Substitutions in a minibinder against Massilia thioredoxin

The target is thioredoxin from Massilia.

Target sequence: MNNILLDPWRDAAAIATSLNAPSAHLTLVIGATGWCETCRALKPVFDTLVAEHVGSNHTWLWLDLEDHAEFLGDFIPDSLPLLVCYKGSRLTHALVPSHLTPAALADLLAQSPRIEQDGLPDIRARLMAADWAT

Starting binder sequence: SEERRRRRLVFFNVLKRRLEAAIREDDADDVQIVMDKAEQIFAEWLRDGFYELARMVFEVIEDFNVRHARRFPRRPRRR

Computed backbone of the complex, before any changes:
């Protein structure tokens, strides 16, 4: 049951295939567990959500600001951890969650779109292009 | 590892370029965001034994303090 945050460097083709399905959902966090205490607190909560939502139409990622810098390009979030969600090609969430429980995150993702980060690149489109990992 | 060193170098270059742009644009909020992260990765990279990378970050921080700190007074870290 400990499946499975995919990693853009390791799993690029699988991620692109998963996101190519119509109306595929993508939920990800941008964090920095090496120095961000709130990110370390969120990580096990996010892992719990991933384990509870294993399904064919939902992709879950954890991006590290250092490890995935080449993928993120020039983007540095205002604050961490940044929760990002796409439903199909539409960005629906980009915010720092204030309550770090699985129930609170699930409720947040089910609510109406909340985009509170400027300058976020189209992460979903970059993942689907699959040409960045080579 | 060597791969981790390479990825950290990419992030360092992003951070340096973002700082330069924020200074040029007089964007005090973005300067604060970037400088807070620079200080955190400096401490982390020293702790992890990435001494060359840590020195590079230190040089960016030192240059900022000499050349720009009067224009951009630092506020408490945002996280």
């Amino acid at each position: 049951m400990n499946n499975i945050l995919l990693d853009p460097w390791r799993d690029a083709a699988a991620i692109a295939t998963s996101l190519n399905a119509p109306s595929a959902h993508l939920t990800l966090v941008i964090g920095a567990t090496g120095w961000c205490e709130t990110c370390r607190a969120l990580k096990p909560v996010f892992d719990t959500l991933v384990a509870e939502h294993v399904g064919s139409n939902h992709t879950w990622l954890w991006l590290d600001l250092e490890d995935h810098a080449e993928f993120l390009g020039d983007f540095i979030p205002d604050s961490l951890p940044l929760l990002v969600c796409y439903k199909g090609s539409r960005l629906t969430h980009a915010l720092v969650p204030s309550h770090l429980t699985p129930a609170a995150l699930a409720d947040l993702l089910a609510q109406s779109p909340r985009i509170e980060q400027d300058g976020l690149p189209d992460i979903r489109a970059r993942l689907m292009a699959a040409d960045w990992a080579t | 590892s060597e791969e981790r060193r390479r990825r950290r170098l990419v992030f360092f270059n992003v951070l340096k370029r973002r700082l330069e742009a924020a200074i040029r644009e007089d964007d005090a909020d973005d300067v604060q965001i970037v400088m807070d992260k620079a200080e955190q990765i400096f401490a982390e990279w020293l702790r992890d034994g990435f001494y060359e990378l840590a020195r590079m970050v230190f040089e960016v921080i030192e240059d900022f303090n000499v050349r720009h700190a009067r224009r951009f007074p630092r506020r408490p870290r945002r996280r």

All structures and binding effects described here are computed, not measured.

1. The first design makes the substitution D30H in binder helix 2, where the aspartate has no lasting contact with the target. The predicted effect on binding is favorable. H30 forms a hydrogen bond to target D78, and the gain probably comes from this bond and from removing a negative charge near an acidic residue. This design becomes the template, the best so far and the basis for further substitutions.

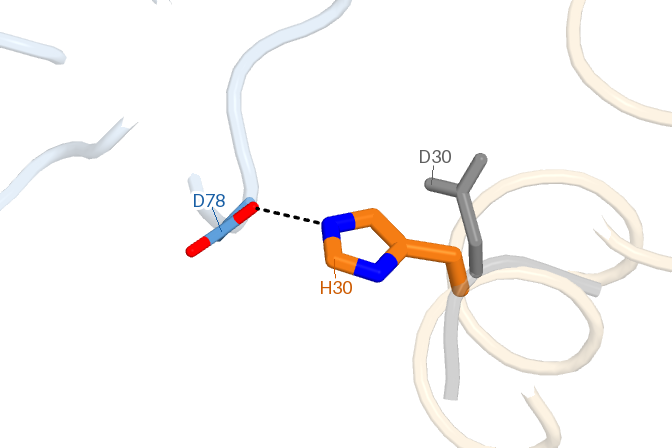
Binder D30H beside target D78, with the old side chain in gray, the new one in orange and the target in blue. Dashes in these pictures mark polar contacts in a single prediction; the discussion ignores those that don't recur across predictions.

2. R7H, V14H and I33H alter both helices. In the template, R7 lies against target W9 and D67, V14 against target G73, D74 and I76, and I33 against target D78. The design is predicted to be a far poorer binder. No reliable complex emerges. Histidine may replace both a long cation and aliphatic packing badly, but the three effects cannot be separated.

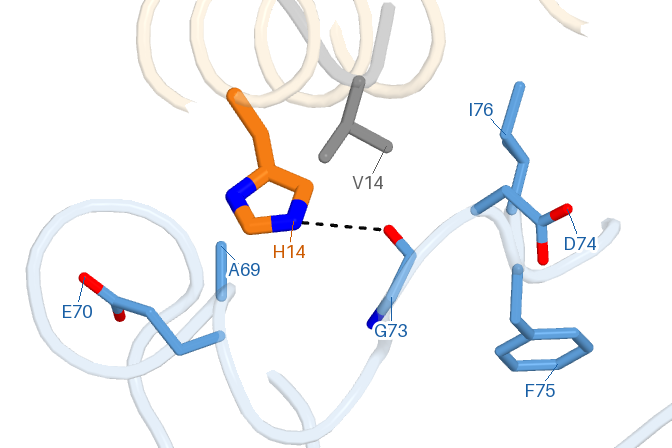
Binder V14H with target A69, E70 and G73 through I76.

3. R17K, R18V and E44K come together. In helix 1, R17 forms a salt bridge with target D74, and R18 rests on target D74 and I76. In helix 2, E44 touches target G34 and W35, near the like-charged target E66. Predicted affinity is greatly reduced. The binder cannot be placed with confidence, which suggests that any benefit of a lysine near E66 is outweighed.

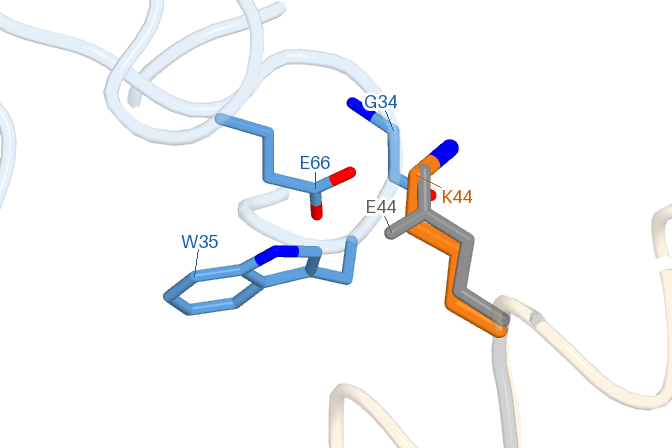
Binder E44K, laid onto the template's pose, with target G34, W35 and E66.

4. R6E and R17G replace helix 1 arginines that form salt bridges with target E70 and D74, respectively. The pair greatly weakens modelled binding. No dependable arrangement is found. Glutamate probably repels E70, while glycine gives up an ion pair and may loosen the helix.

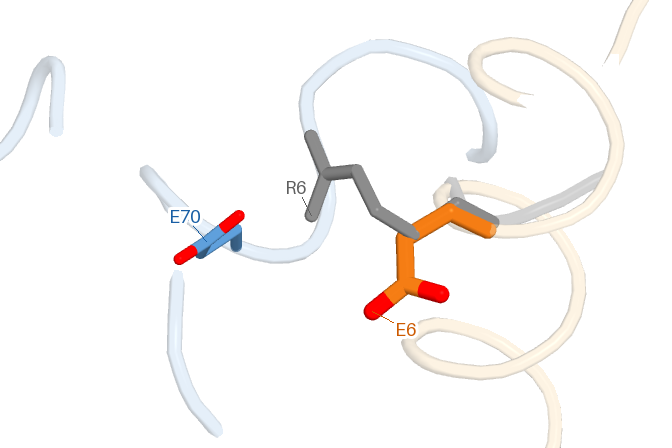
Binder R6E, laid onto the template's pose, with target E70.

5. R4K changes a helix 1 residue that only grazes target D67. It makes essentially no difference to predicted complex formation, and the template is kept. K4 has no persistent contact, and binder R47 loses its hydrogen bond to the backbone of target G34. This peripheral position appears to accept either cation.

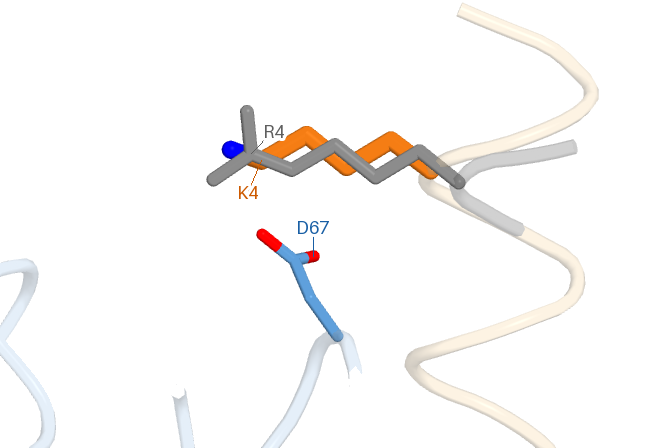
Binder R4K with target D67.

6. V14W, R18V and I33M reshape residues along one target loop: V14 meets its G73, D74 and I76, R18 its D74 and I76, and I33 its D78. The computed effect on binding is strongly detrimental. The bound geometry is uncertain. Tryptophan may be too bulky for the space valine fills, though the other substitutions could contribute.

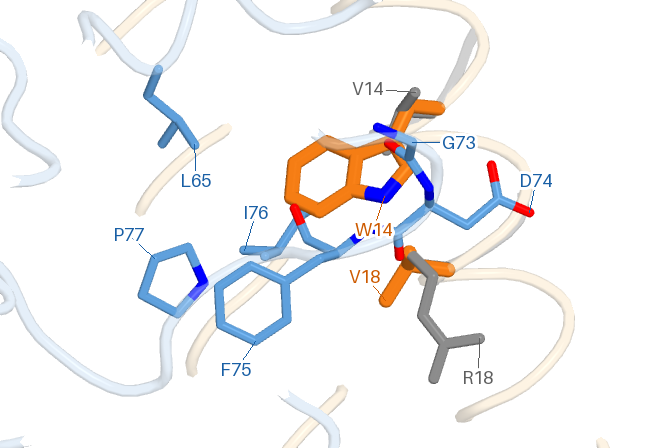
Binder V14W and R18V, superposed on the template, with target L65 and G73 through P77.

7. R7E, R18E and R47E reverse three binder charges. R7 contacts target W9 and D67, R18 contacts target D74 and I76, and R47, in helix 2, bonds to the backbone of target G34. The design is expected to bind much more poorly than the template. It finds no convincing placement, plausibly because three new carboxylates face an acidic surface.

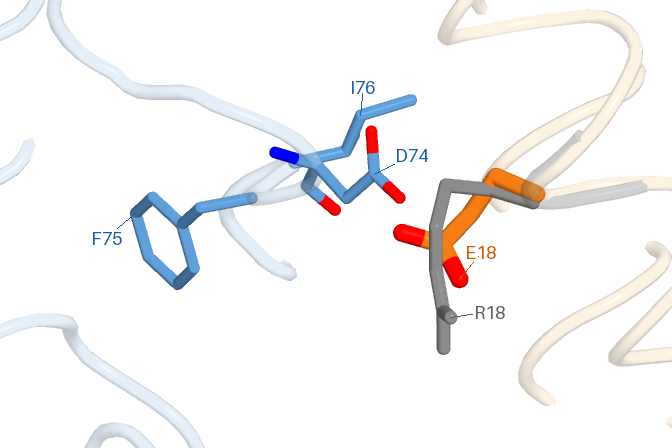
Binder R18E, superposed on the template, with target D74, F75 and I76.

8. R8H and F11R alter helix 1, where R8 forms a salt bridge with target E66 and F11 sits against target L65, E66 and A69. Computed affinity drops sharply. There is no trustworthy structure to inspect, but losing the ion pair and putting a charge in place of a packed aromatic ring are both likely costs.

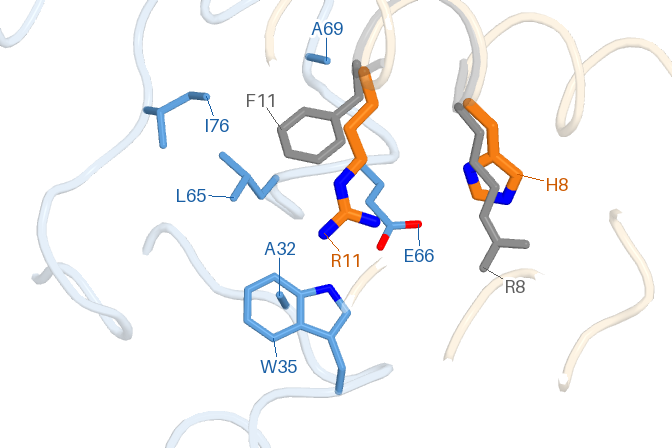
Binder F11R and R8H, laid onto the template's pose, with target residues including L65, E66, A69 and I76.

9. V34Y and Q40D in helix 2 are combined with R79Q at the binder's C terminus. V34 just brushes target I76, Q40 rests on target W35, and R79 has no stable partner on the target. The set strengthens predicted binding, and all three join H30 in the template. Y34 now packs against I76, as does binder F11, while D40 stays on W35. Binder R8 gains packing with target E66, and binder K37 leaves target L65. Better coverage of the hydrophobic I76 is a plausible cause, although no substitution is tested alone.

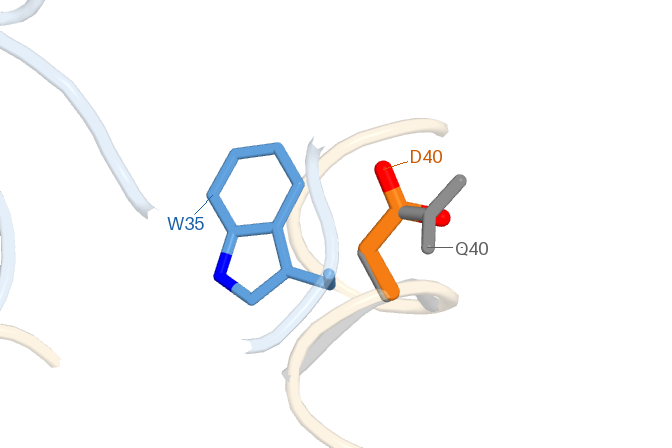
Binder Q40D with target W35.

10. R18Y and E44D replace an arginine lying on target I76 and a glutamate lying on target G34 and W35, near target E66. The predicted consequence for complex formation is a large loss. No well-defined complex results. The rigid ring may fit poorly in this template, or the shorter acid may surrender packing while keeping its charge.

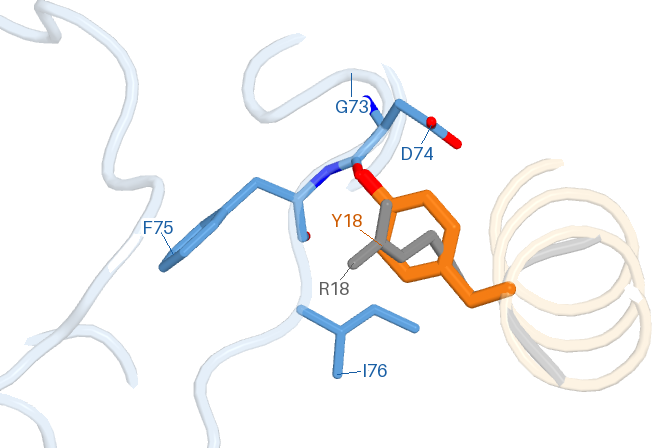
Binder R18Y, superposed on the template, with target G73 through I76.

11. R7E alone replaces the arginine that lies against target W9 and forms a salt bridge with target D67. Its effect on modelled binding is severely detrimental. The binder has no reliable position on the target. Here the loss belongs to one substitution, which most likely turns attraction to D67 into repulsion.

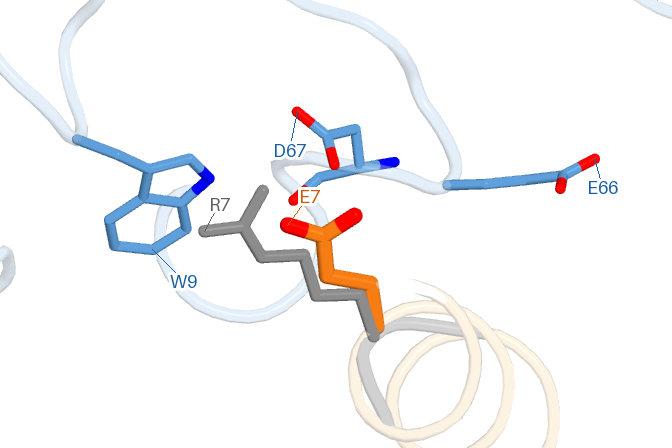
Binder R7E, laid onto the template's pose, with target W9, E66 and D67.

12. R18N and K37I remove two binder cations. R18 touches target I76, while K37, in helix 2, touches target W35 and I76 and hydrogen-bonds to the backbone of target P77 and D78. The design is predicted to be a better binder, and it becomes the template. N18 keeps the I76 contact and adds a hydrogen bond to the backbone of target D74, while I37 retains only W35. A short amide may suit the exposed backbone, and a hydrocarbon the indole ring, enough to offset lysine's lost bonds. Their separate shares are unknown.

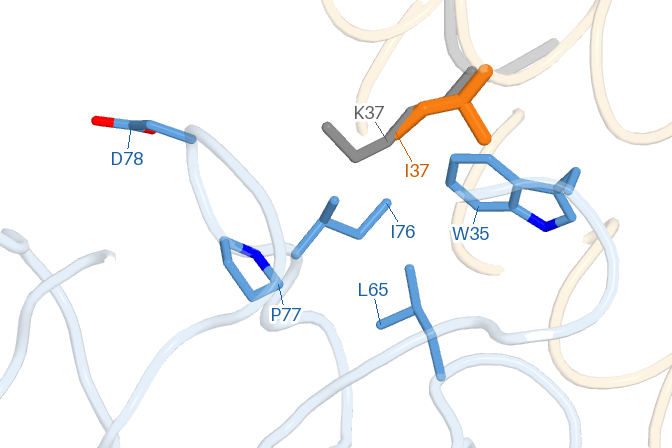
Binder K37I with target W35, L65, I76, P77 and D78.

13. R7A and E44Q change the arginine against target W9 and D67 and the glutamate against target G34, near target E66. Predicted affinity is reduced. A7 reaches only D67, while Q44 touches target G34 and W35. Binder R8 gains a salt bridge to D67, but binder R6 loses its bridge to target E70. The losses along helix 1 seem to outweigh any relief of repulsion at position 44.

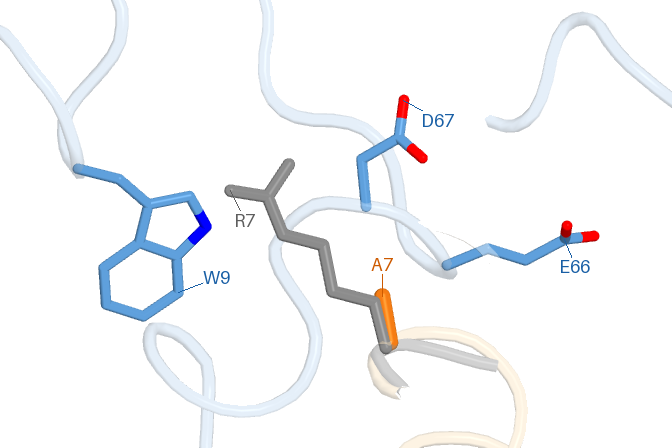
Binder R7A with target W9, E66 and D67.

14. R8H and V14I replace the arginine paired with target E66 and the valine against target D74 and I76. Together they weaken computed binding greatly. H8 touches E66 through a hydrogen bond instead of a salt bridge, and I14 additionally reaches target A69. Meanwhile, binder V10 loses its packing with A69, and binder W45 its packing with E66. The lost ion pair, crowding by the larger isoleucine, or both may be responsible.

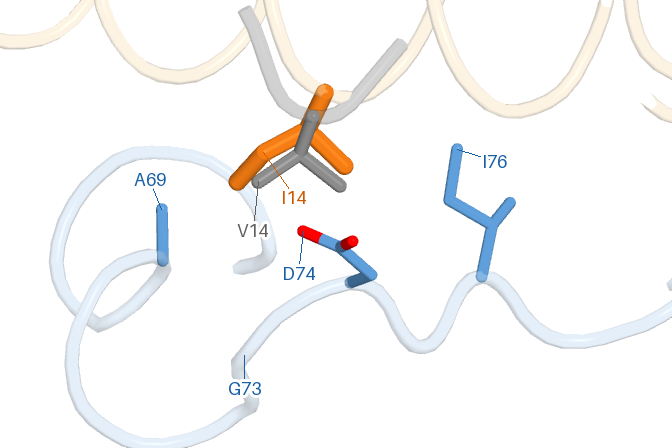
Binder V14I with target A69, G73, D74 and I76.

15. N18Y, I37M and E44T are made together. N18 bonds to the backbone of target D74 and touches target I76, I37 rests on target W35, and E44 rests on target G34. The modelled result is a loss in complex formation. Y18 keeps the hydrogen bond and spreads over target D74, F75 and I76, M37 adds I76, and T44 only skims G34 and W35. Thinner packing at position 44 may matter, but the contacts do not clearly explain the decline.

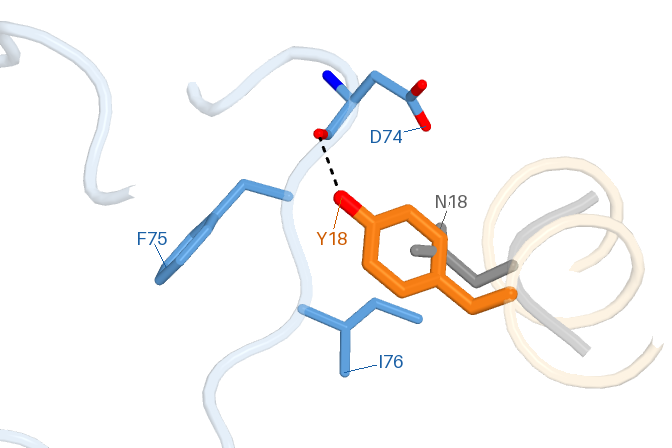
Binder N18Y with target D74, F75 and I76.

16. R7H and R17K replace the arginine on target W9 and D67 and the arginine paired with target D74. The predicted effect on binding is strongly detrimental. No credible bound structure is obtained. Histidine is shorter and mostly neutral, and lysine lacks arginine's two-pronged hydrogen bonding, so either could be at fault.

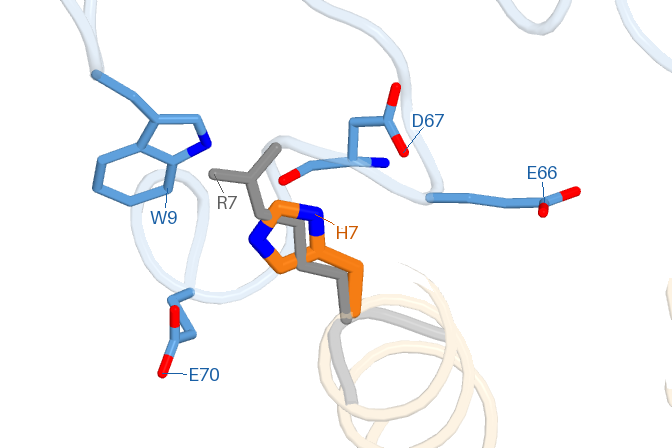
Binder R7H, superposed on the template, with target W9, E66, D67 and E70.

The best overall is design 12, which carries R18N, D30H, V34Y, K37I, Q40D and R79Q. It is predicted to bind far better than the starting design, with a confidently modelled interface.

Final binder sequence: SEERRRRRLVFFNVLKRNLEAAIREDDADHVQIYMDIAEDIFAEWLRDGFYELARMVFEVIEDFNVRHARRFPRRPRRQ

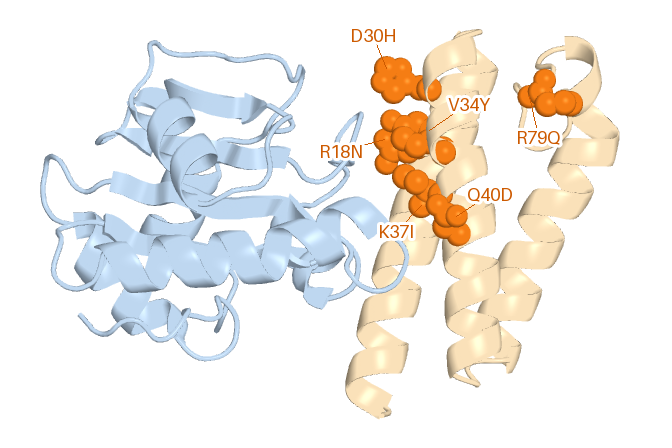
The final complex, with the target in pale blue, the binder in pale orange and side chains that differ from the start as orange spheres.

The predictions favor a binder that pairs with this target's acidic residues while covering its hydrophobic ones. On helix 1, arginines at 6, 8 and 17 bridge to target E70, E66 and D74, and R7 lies on target W9 and D67. Between them, an aromatic ring at 11 and compact valines at 10 and 14 cover target L65, A69 and I76. At 18, a small amide that bonds to the target backbone is favored, at least alongside I37.

On helix 2, the favored design offers histidine at 30 and isoleucine at 33 to target D78, tyrosine at 34 to target I76, and isoleucines at 37 and 41 to target W35. Binder W45 and R47 add hydrogen bonds to target E66 and G34.

The clearest thing to avoid is an acid at binder position 7. Designs that replace R6, R8, F11, R17 or E44, or enlarge V14, are also predicted to bind less well, although that evidence comes only from combined substitutions. Positive charge appears to matter most where it meets a specific carboxylate, since the best design sheds three cations elsewhere.